Q: The target is a putative acetyltransferase from Leptospira biflexa, with this sequence: MHIVHGNLIAHEMNRMKSFTFHTAVIDDKPIILQLLKENHLPYEDISDSMLQEYRIAKEKNLIIGCIGIQRDAEFALLRSFCIQNSYRNLGIGKTIYSMLENECKSNGIKELYLLTSTAESFFLKRGFLTIDRTNAPEFLKNSSEFQYVCPTSAFCMKKII

The starting minibinder is: QFDYAKFFVIKFGGNSYIIKLTDDNRLILKKNKSVKLSDKEIDKIKELFNRKLNKDVTLEIIYEIQ

Computed backbone of the complex, before any changes:
Amino acid sequence: MHIVHGNLIAHEMNRMKSFTFHTAVIDDKPIILQLLKENHLPYEDISDSMLQEYRIAKEKNLIIGCIGIQRDAEFALLRSFCIQNSYRNLGIGKTIYSMLENECKSNGIKELYLLTSTAESFFLKRGFLTIDRTNAPEFLKNSSEFQYVCPTSAFCMKKII
Amino acid sequence: QFDYAKFFVIKFGGNSYIIKLTDDNRLILKKNKSVKLSDKEIDKIKELFNRKLNKDVTLEIIYEIQ
């Protein structure tokens, strides 16, 4: 039965996938932009310097998701959050969001903001509340996403962290 | 630049599980408190990681309140 045990072990190992989550580097930019474009998210305003505030999830060398912020003092605008389609519904999105939130807390961020047309329920489950856009801080009102990138019908959401 | 975390997605019994690897080499599974893992499921997870890492591992399960 040794051959049977060997085959069983091989099948069991195929049920485990490993991922890393870390800061984006410049070489990641083309793939991040393509992922955002394929998911109908803003990508054209992302500069090289912004990537220091971006995080990517990878399976080996494959980028399968990303998330980023734009910080102003104790506030941050969360943006560019997406997971490749074939990796969705595995809990990866919840996990990388949680890791980003913990990092934001550690770095002195007190309030997270975002604009979304399609993901309100996901962020409600993460403790965000929908707010009136007039109550947003000035850095958000002055952001390109608030002024012309996102539609005026998008939900403005806030979480105190 | 630094890796902030390693994590694993494990599938068995029709379910997916996320397990995080800490900097001090502990495996942490966070689970909804209302849905408890059976001892059989816990043992299976430990067995998979012992094989993956080729050593005995410590698995910590944290049940969260929603």

A: All structures and binding effects here are computed estimates that only experiments could confirm.

Q: Say whether changing the binder with Q1->T and F8->M raises binding.

A: It doesn't; predicted binding falls. In the starting design, the binder's Q1 rests against target T23, and its F8, on the first strand, lies against target M16 and S18. The variant cannot be placed reliably, so its new contacts are unknown. A flexible methionine may cover that patch less well than a ring, but either change could be responsible.

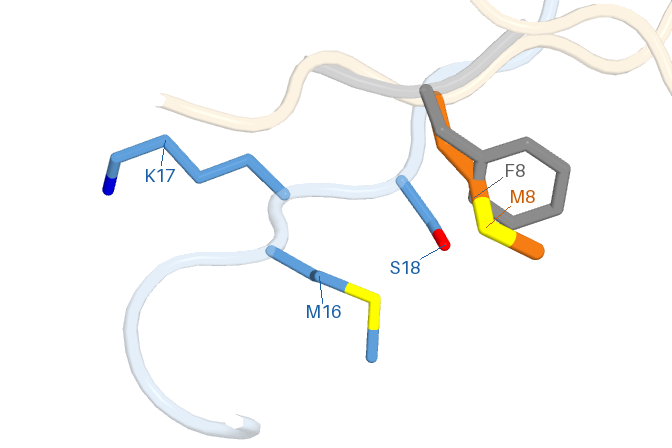
F8->M beside target M16, K17 and S18, with the old side chain gray, the new one orange and target residues blue. Only one of the repeated predictions is pictured each time, with dashes for its possible hydrogen bonds; the text counts only contacts that most of the models share.

Q: Would you expect F12->I and L48->K to help this binder engage the target?

A: No, predicted engagement seems unaffected, so the starting design stays. Binder F12 has no lasting contact, whereas I12 reaches target I9. On the binder's helix, L48 leans on target E12, while K48 meets target M13 and hydrogen-bonds to N14. Binder K44 loses its salt bridge to target E12, so gains and losses may cancel.

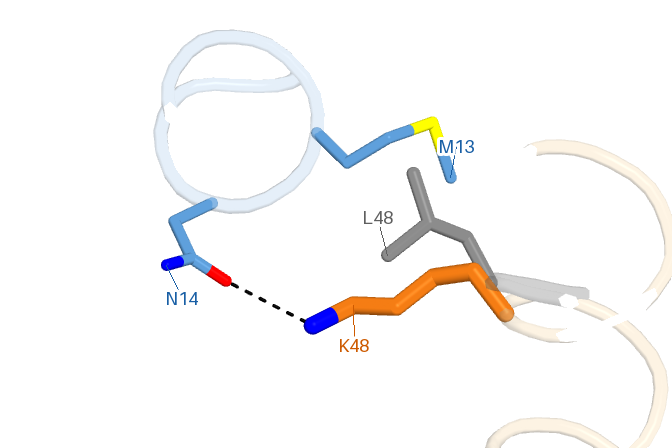
L48->K near target M13 and N14, with the old binder laid onto the new pose.

Q: Is the variant with A5->L, F7->D and K44->Y a weaker or stronger partner for the target?

A: Much weaker, the prediction suggests, and no dependable complex emerges. Binder A5 and F7 normally pair their backbones with target F21 and F19, and the F7 ring sits among target F19, I92, T95, I96 and M99. Burying aspartate in that greasy patch is probably costly. Tyrosine also cannot replace K44's salt bridge, so the blame may be shared.

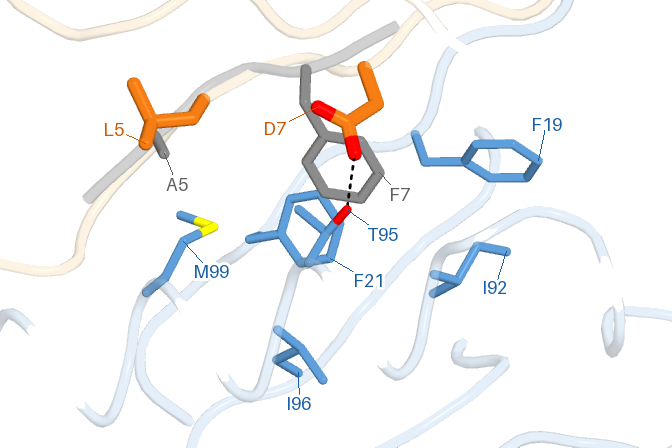
F7->D and A5->L among target F19, F21, I92, T95, I96 and M99.

Q: What about Y4->F with F49->G? Worth it?

A: Probably not; binding is predicted to fall. Binder Y4 lies in a loop against target F21, H22 and R55 and hydrogen-bonds to E103, while F49 covers target M16. Phenylalanine lacks the hydroxyl, and glycine both removes a ring and tends to loosen a helix. Either could matter, and the variant's position is too uncertain to tell.

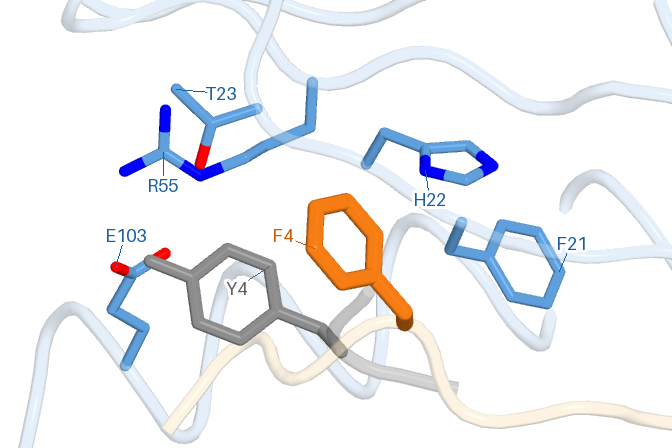
Y4->F near target F21, H22, T23, R55 and E103.

Q: Does the variant with F2->R and A5->Q retain less affinity than the running best?

A: No, it is predicted to hold more, and becomes the running best. Binder F2 only grazes target H22, and R2 finds no regular partner. Binder Q5 keeps alanine's backbone bond to target F21 and its contact with M99. A few contacts elsewhere disappear, so the interface doesn't explain the gain.

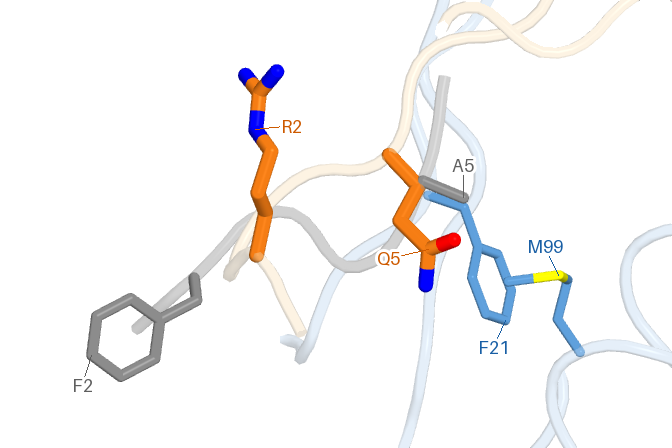
A5->Q and F2->R, with target F21 and M99.

Q: Say whether I10->L, K30->Y and Q66->D together raise binding.

A: They do in the prediction, and all are carried forward. Binder L10 meets target M16 as isoleucine did, and Y30 brushes target M99, where lysine had no firm contact. At the binder's tail, Q66 skims target K94, while D66 also approaches K125 and R126. An acid plausibly suits this basic patch, though the contacts are light and its contribution isn't isolated.

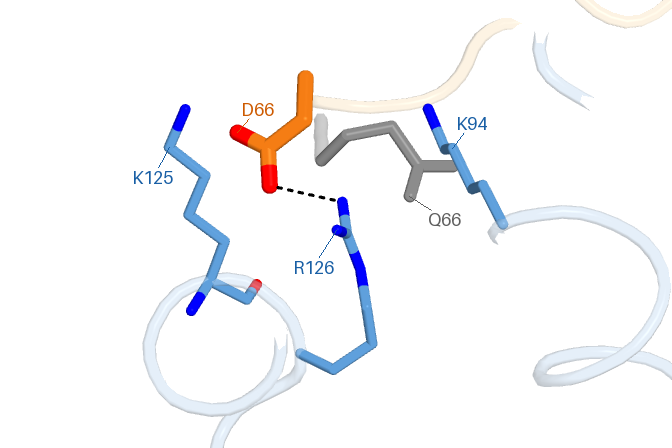
Q66->D near target K94, K125 and R126, with the old binder laid onto the new pose.

Q: Would you expect K11->P and I65->P to help engagement?

A: Yes, they should help according to the model, and both join the running best. Binder K11 hardly reaches target L90, whereas P11 settles against target R15. In the tail, I65's backbone bond to target K94 gives way to a faint contact from P65. Proline restricts the backbone, so either change might help hold a useful shape.

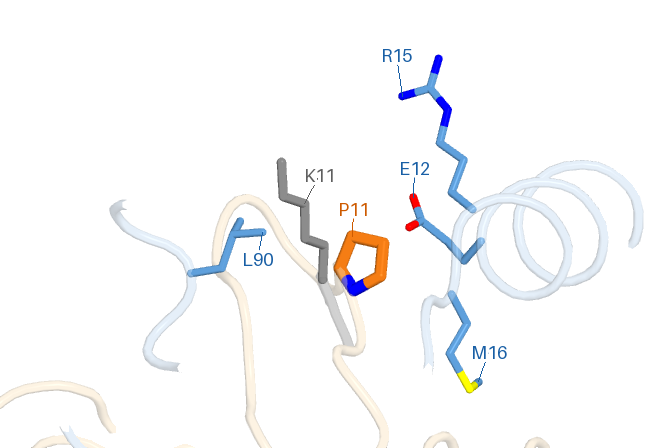
K11->P near target E12, R15, M16 and L90.

Q: Is the variant with F7->V, S16->T and I18->L a weaker or stronger partner?

A: Far weaker, as modelled. Binder V7 keeps the backbone bond to target F19 and the contact with F21, but loses the ring's side-chain contacts with F19, T95 and M99. On the binder's second strand, T16 gives up serine's contact with target L90, and L18 keeps target G91 but loses I92 and T95. Together they appear to leave the hydrophobic patch underfilled.

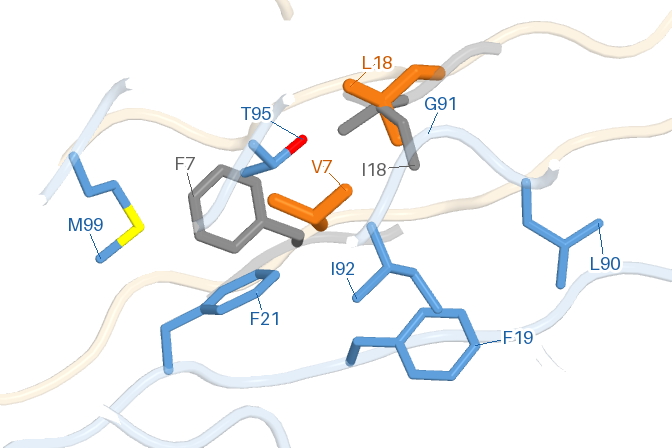
F7->V and I18->L among target F19, F21, L90, G91, I92, T95 and M99.

Q: Are Q5->R, V9->A and K52->Y worth making?

A: Probably not; a drop in binding is expected. Binder V9 touches target K17, F19, L90 and I92, while A9 keeps only L90 and the backbone bond to K17. Binder R5 adds target M99, and Y52 adds target M13 alongside M16. The shrunken side chain at position 9 is a plausible cause, though it isn't tested alone.

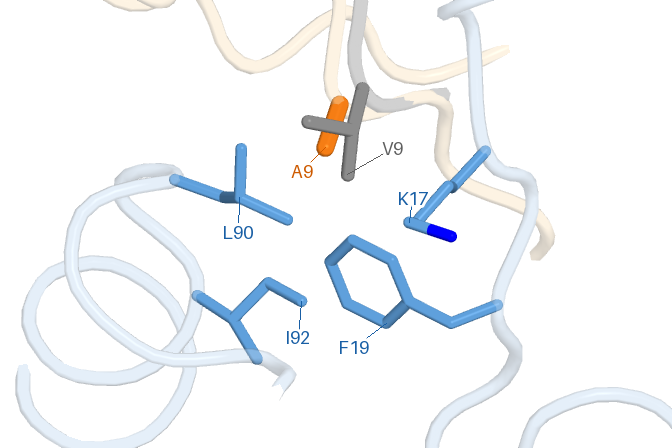
V9->A facing target K17, F19, L90 and I92.

Q: Does the variant with K20->Q and E64->I retain less affinity than the running best?

A: No, its computed affinity is higher, and it takes over. Binder Q20, like lysine, only just reaches target M99. On the binder's fourth strand, I64 lies against target K94, which glutamate merely brushed, perhaps using the lysine's nonpolar stem. Neighbouring P65 gains contact and a backbone bond with target R126, so a better-seated tail may contribute.

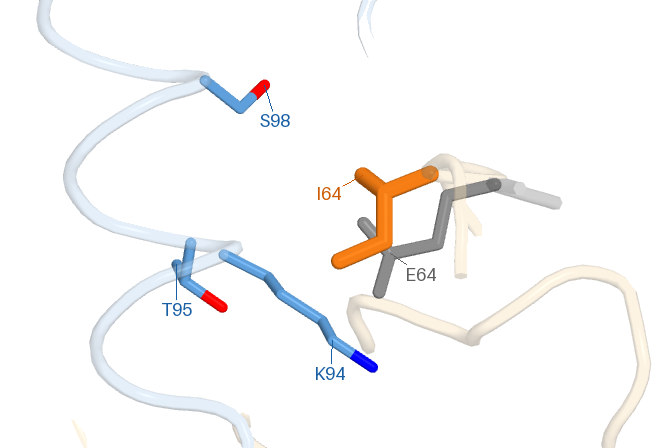
E64->I beside target K94, T95 and S98.

Q: Say whether F7->Y, E47->Q and D66->Y raise binding.

A: They don't; they lower predicted binding sharply, leaving no trustworthy arrangement. In the running best, binder F7 nestles against target F19, F21 and M99, E47 touches target I9, and D66 hydrogen-bonds through its backbone to target K94 and R126. A hydroxyl may fit poorly in the pocket around F7, but the loss of the acids could also matter.

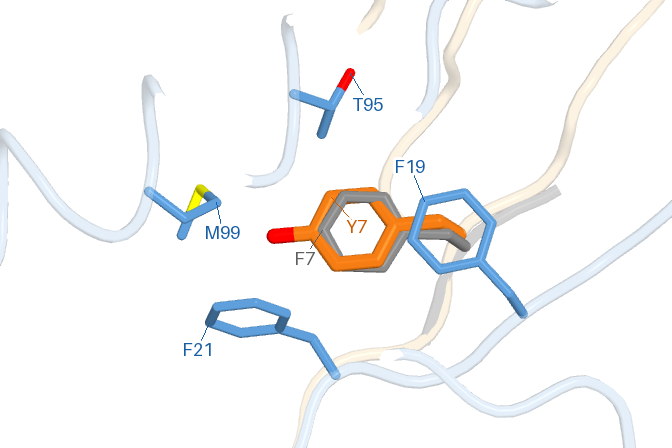
F7->Y among target F19, F21, T95 and M99.

Q: Would you expect F8->L, L10->Y and L48->V to help engagement?

A: No, they are predicted to hinder it. Each keeps its partners: binder position 8 meets target M16 and S18, position 10 meets M16, and position 48 meets I9 and M13. However, binder P11, F12 and K52 lose target R15, E12 and M16 respectively. The altered sizes may unsettle this area, despite new contacts from binder R2.

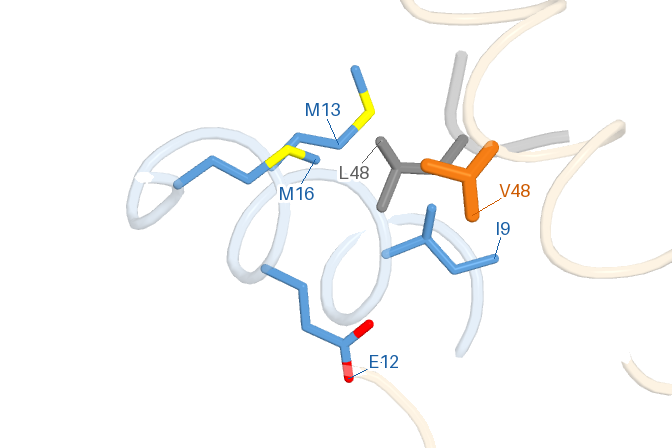
L48->V near target I9, E12, M13 and M16.

Q: Is the variant with V9->I, L48->I and I62->K a weaker or stronger partner?

A: Stronger, it appears from the prediction, making it the running best. The binder's I9 keeps valine's contacts with target F19, L90 and I92 and adds side-chain contact with K17. Binder I48 stays against the target's own I9, trading M13 for E12, and position 62 remains off the interface. Fuller filling at binder position 9 would fit the earlier loss with alanine, though both results involve other changes.

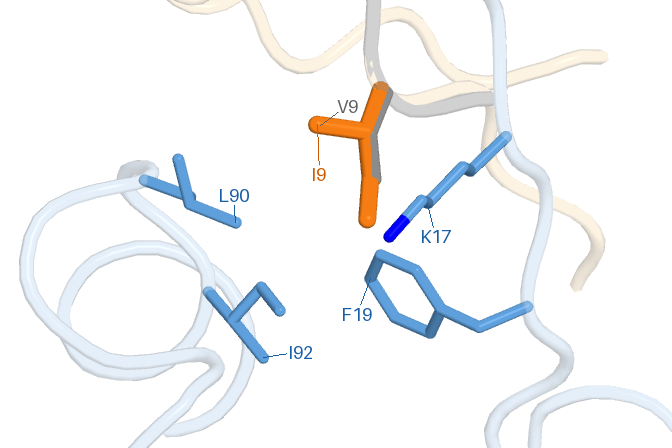
V9->I facing target K17, F19, L90 and I92.

Q: How about F7->L with K44->R? Worth it?

A: Not for binding; little change is expected, and neither is kept. Binder L7 preserves the backbone bond and contacts with target F19 and M99, but loses F21 and T95. Binder R44 forms a salt bridge with target E12, which K44 no longer makes in the running best. Leucine may be an adequate filler, or the bridge may offset a loss.

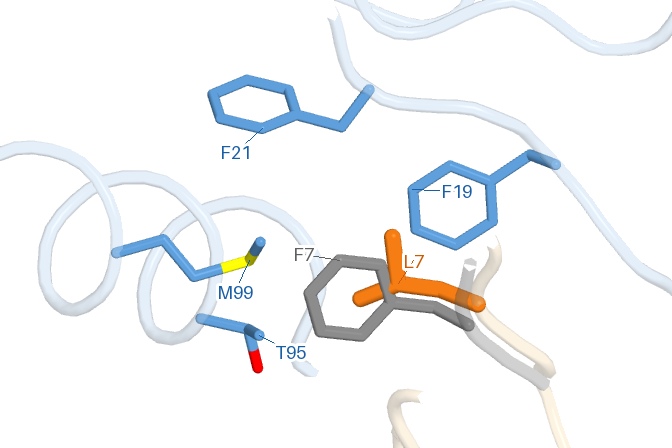
F7->L among target F19, F21, T95 and M99.

Q: Does the variant with R2->F and T22->L retain less affinity than the running best?

A: No, predicted affinity is about the same, so the running best stands. Binder F2 reaches target V25, where arginine had no settled partner, and binder position 22 stays clear of the target either way. A contact from a loop near the chain's end may be too loosely held to count.

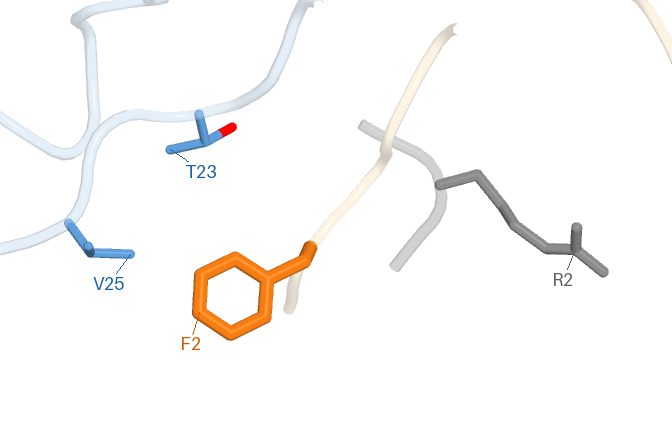
R2->F near target T23 and V25, with the old binder laid onto the new pose.

Q: Say whether R2->F with D3->G raises binding.

A: It doesn't; computed binding is flat, and neither is carried forward. This time binder F2 lies against target F21, H22, R55 and E103. Binder G3 forfeits aspartate's hydrogen bonds to target T23 and only skims F21 and H22. The loop seems to swap one grip for another.

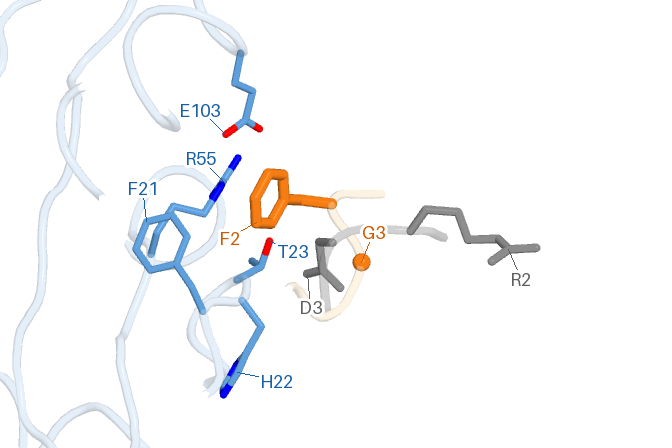
R2->F and D3->G near target F21, H22, T23, R55 and E103, with the old binder laid onto the new pose.

Q: Would you expect K52->Y and P65->Y to help engagement?

A: No, they should hinder it, going by the prediction. Binder Y52 again adds target M13 to lysine's contact with M16. Binder Y65 keeps the backbone bond to target R126 but loses proline's snug fit against it. That loss may matter, although K52->Y also appeared in an earlier weakened variant and could share responsibility.

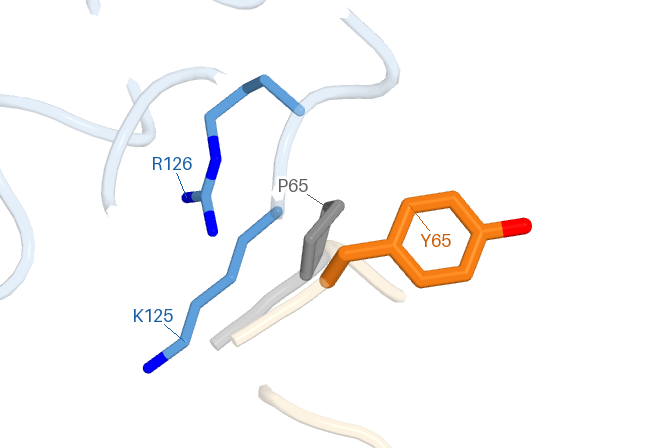
P65->Y beside target K125 and R126.

Q: Which design is best overall?

A: The one completed by V9->I, L48->I and I62->K. It also carries F2->R, A5->Q, I10->L, K11->P, K20->Q, K30->Y, E64->I, I65->P and Q66->D. It is predicted to bind far better than the start, with a confidently modelled interface.

Its sequence is: QRDYQKFFILPFGGNSYIIQLTDDNRLILYKNKSVKLSDKEIDKIKEIFNRKLNKDVTLEIKYIPD

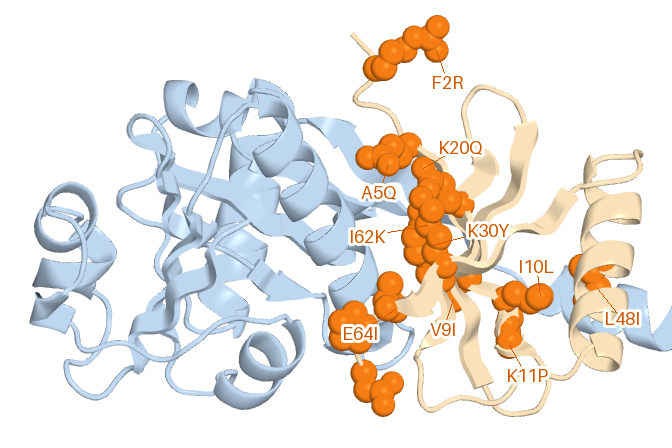
The final complex, with the target pale blue, the binder pale orange and side chains that differ from the start as orange spheres.

Q: What does this target want from a binder?

A: The predictions favor a strand whose backbone pairs with target F21, F19 and K17 through binder positions 5, 7 and 9. Position 7 suits a sizeable nonpolar side chain, phenylalanine or possibly leucine, against target F19 and M99. Isoleucines at 9 and 18 cover the adjoining patch around target I92. Binder F8, L10, F49 and K52 surround target M16, and I48 meets the target helix at I9 and E12. At the tail, the favored combination is a nonpolar residue at 64, proline at 65 and aspartate at 66, beside target K94 and R126.

The predictions disfavor variants with aspartate, valine or tyrosine at binder position 7, alanine at 9, replacements for F8, or tyrosine at 52, and extra contacts from position 2 bring no clear gain. Since every variant combines changes, these preferences remain inferences.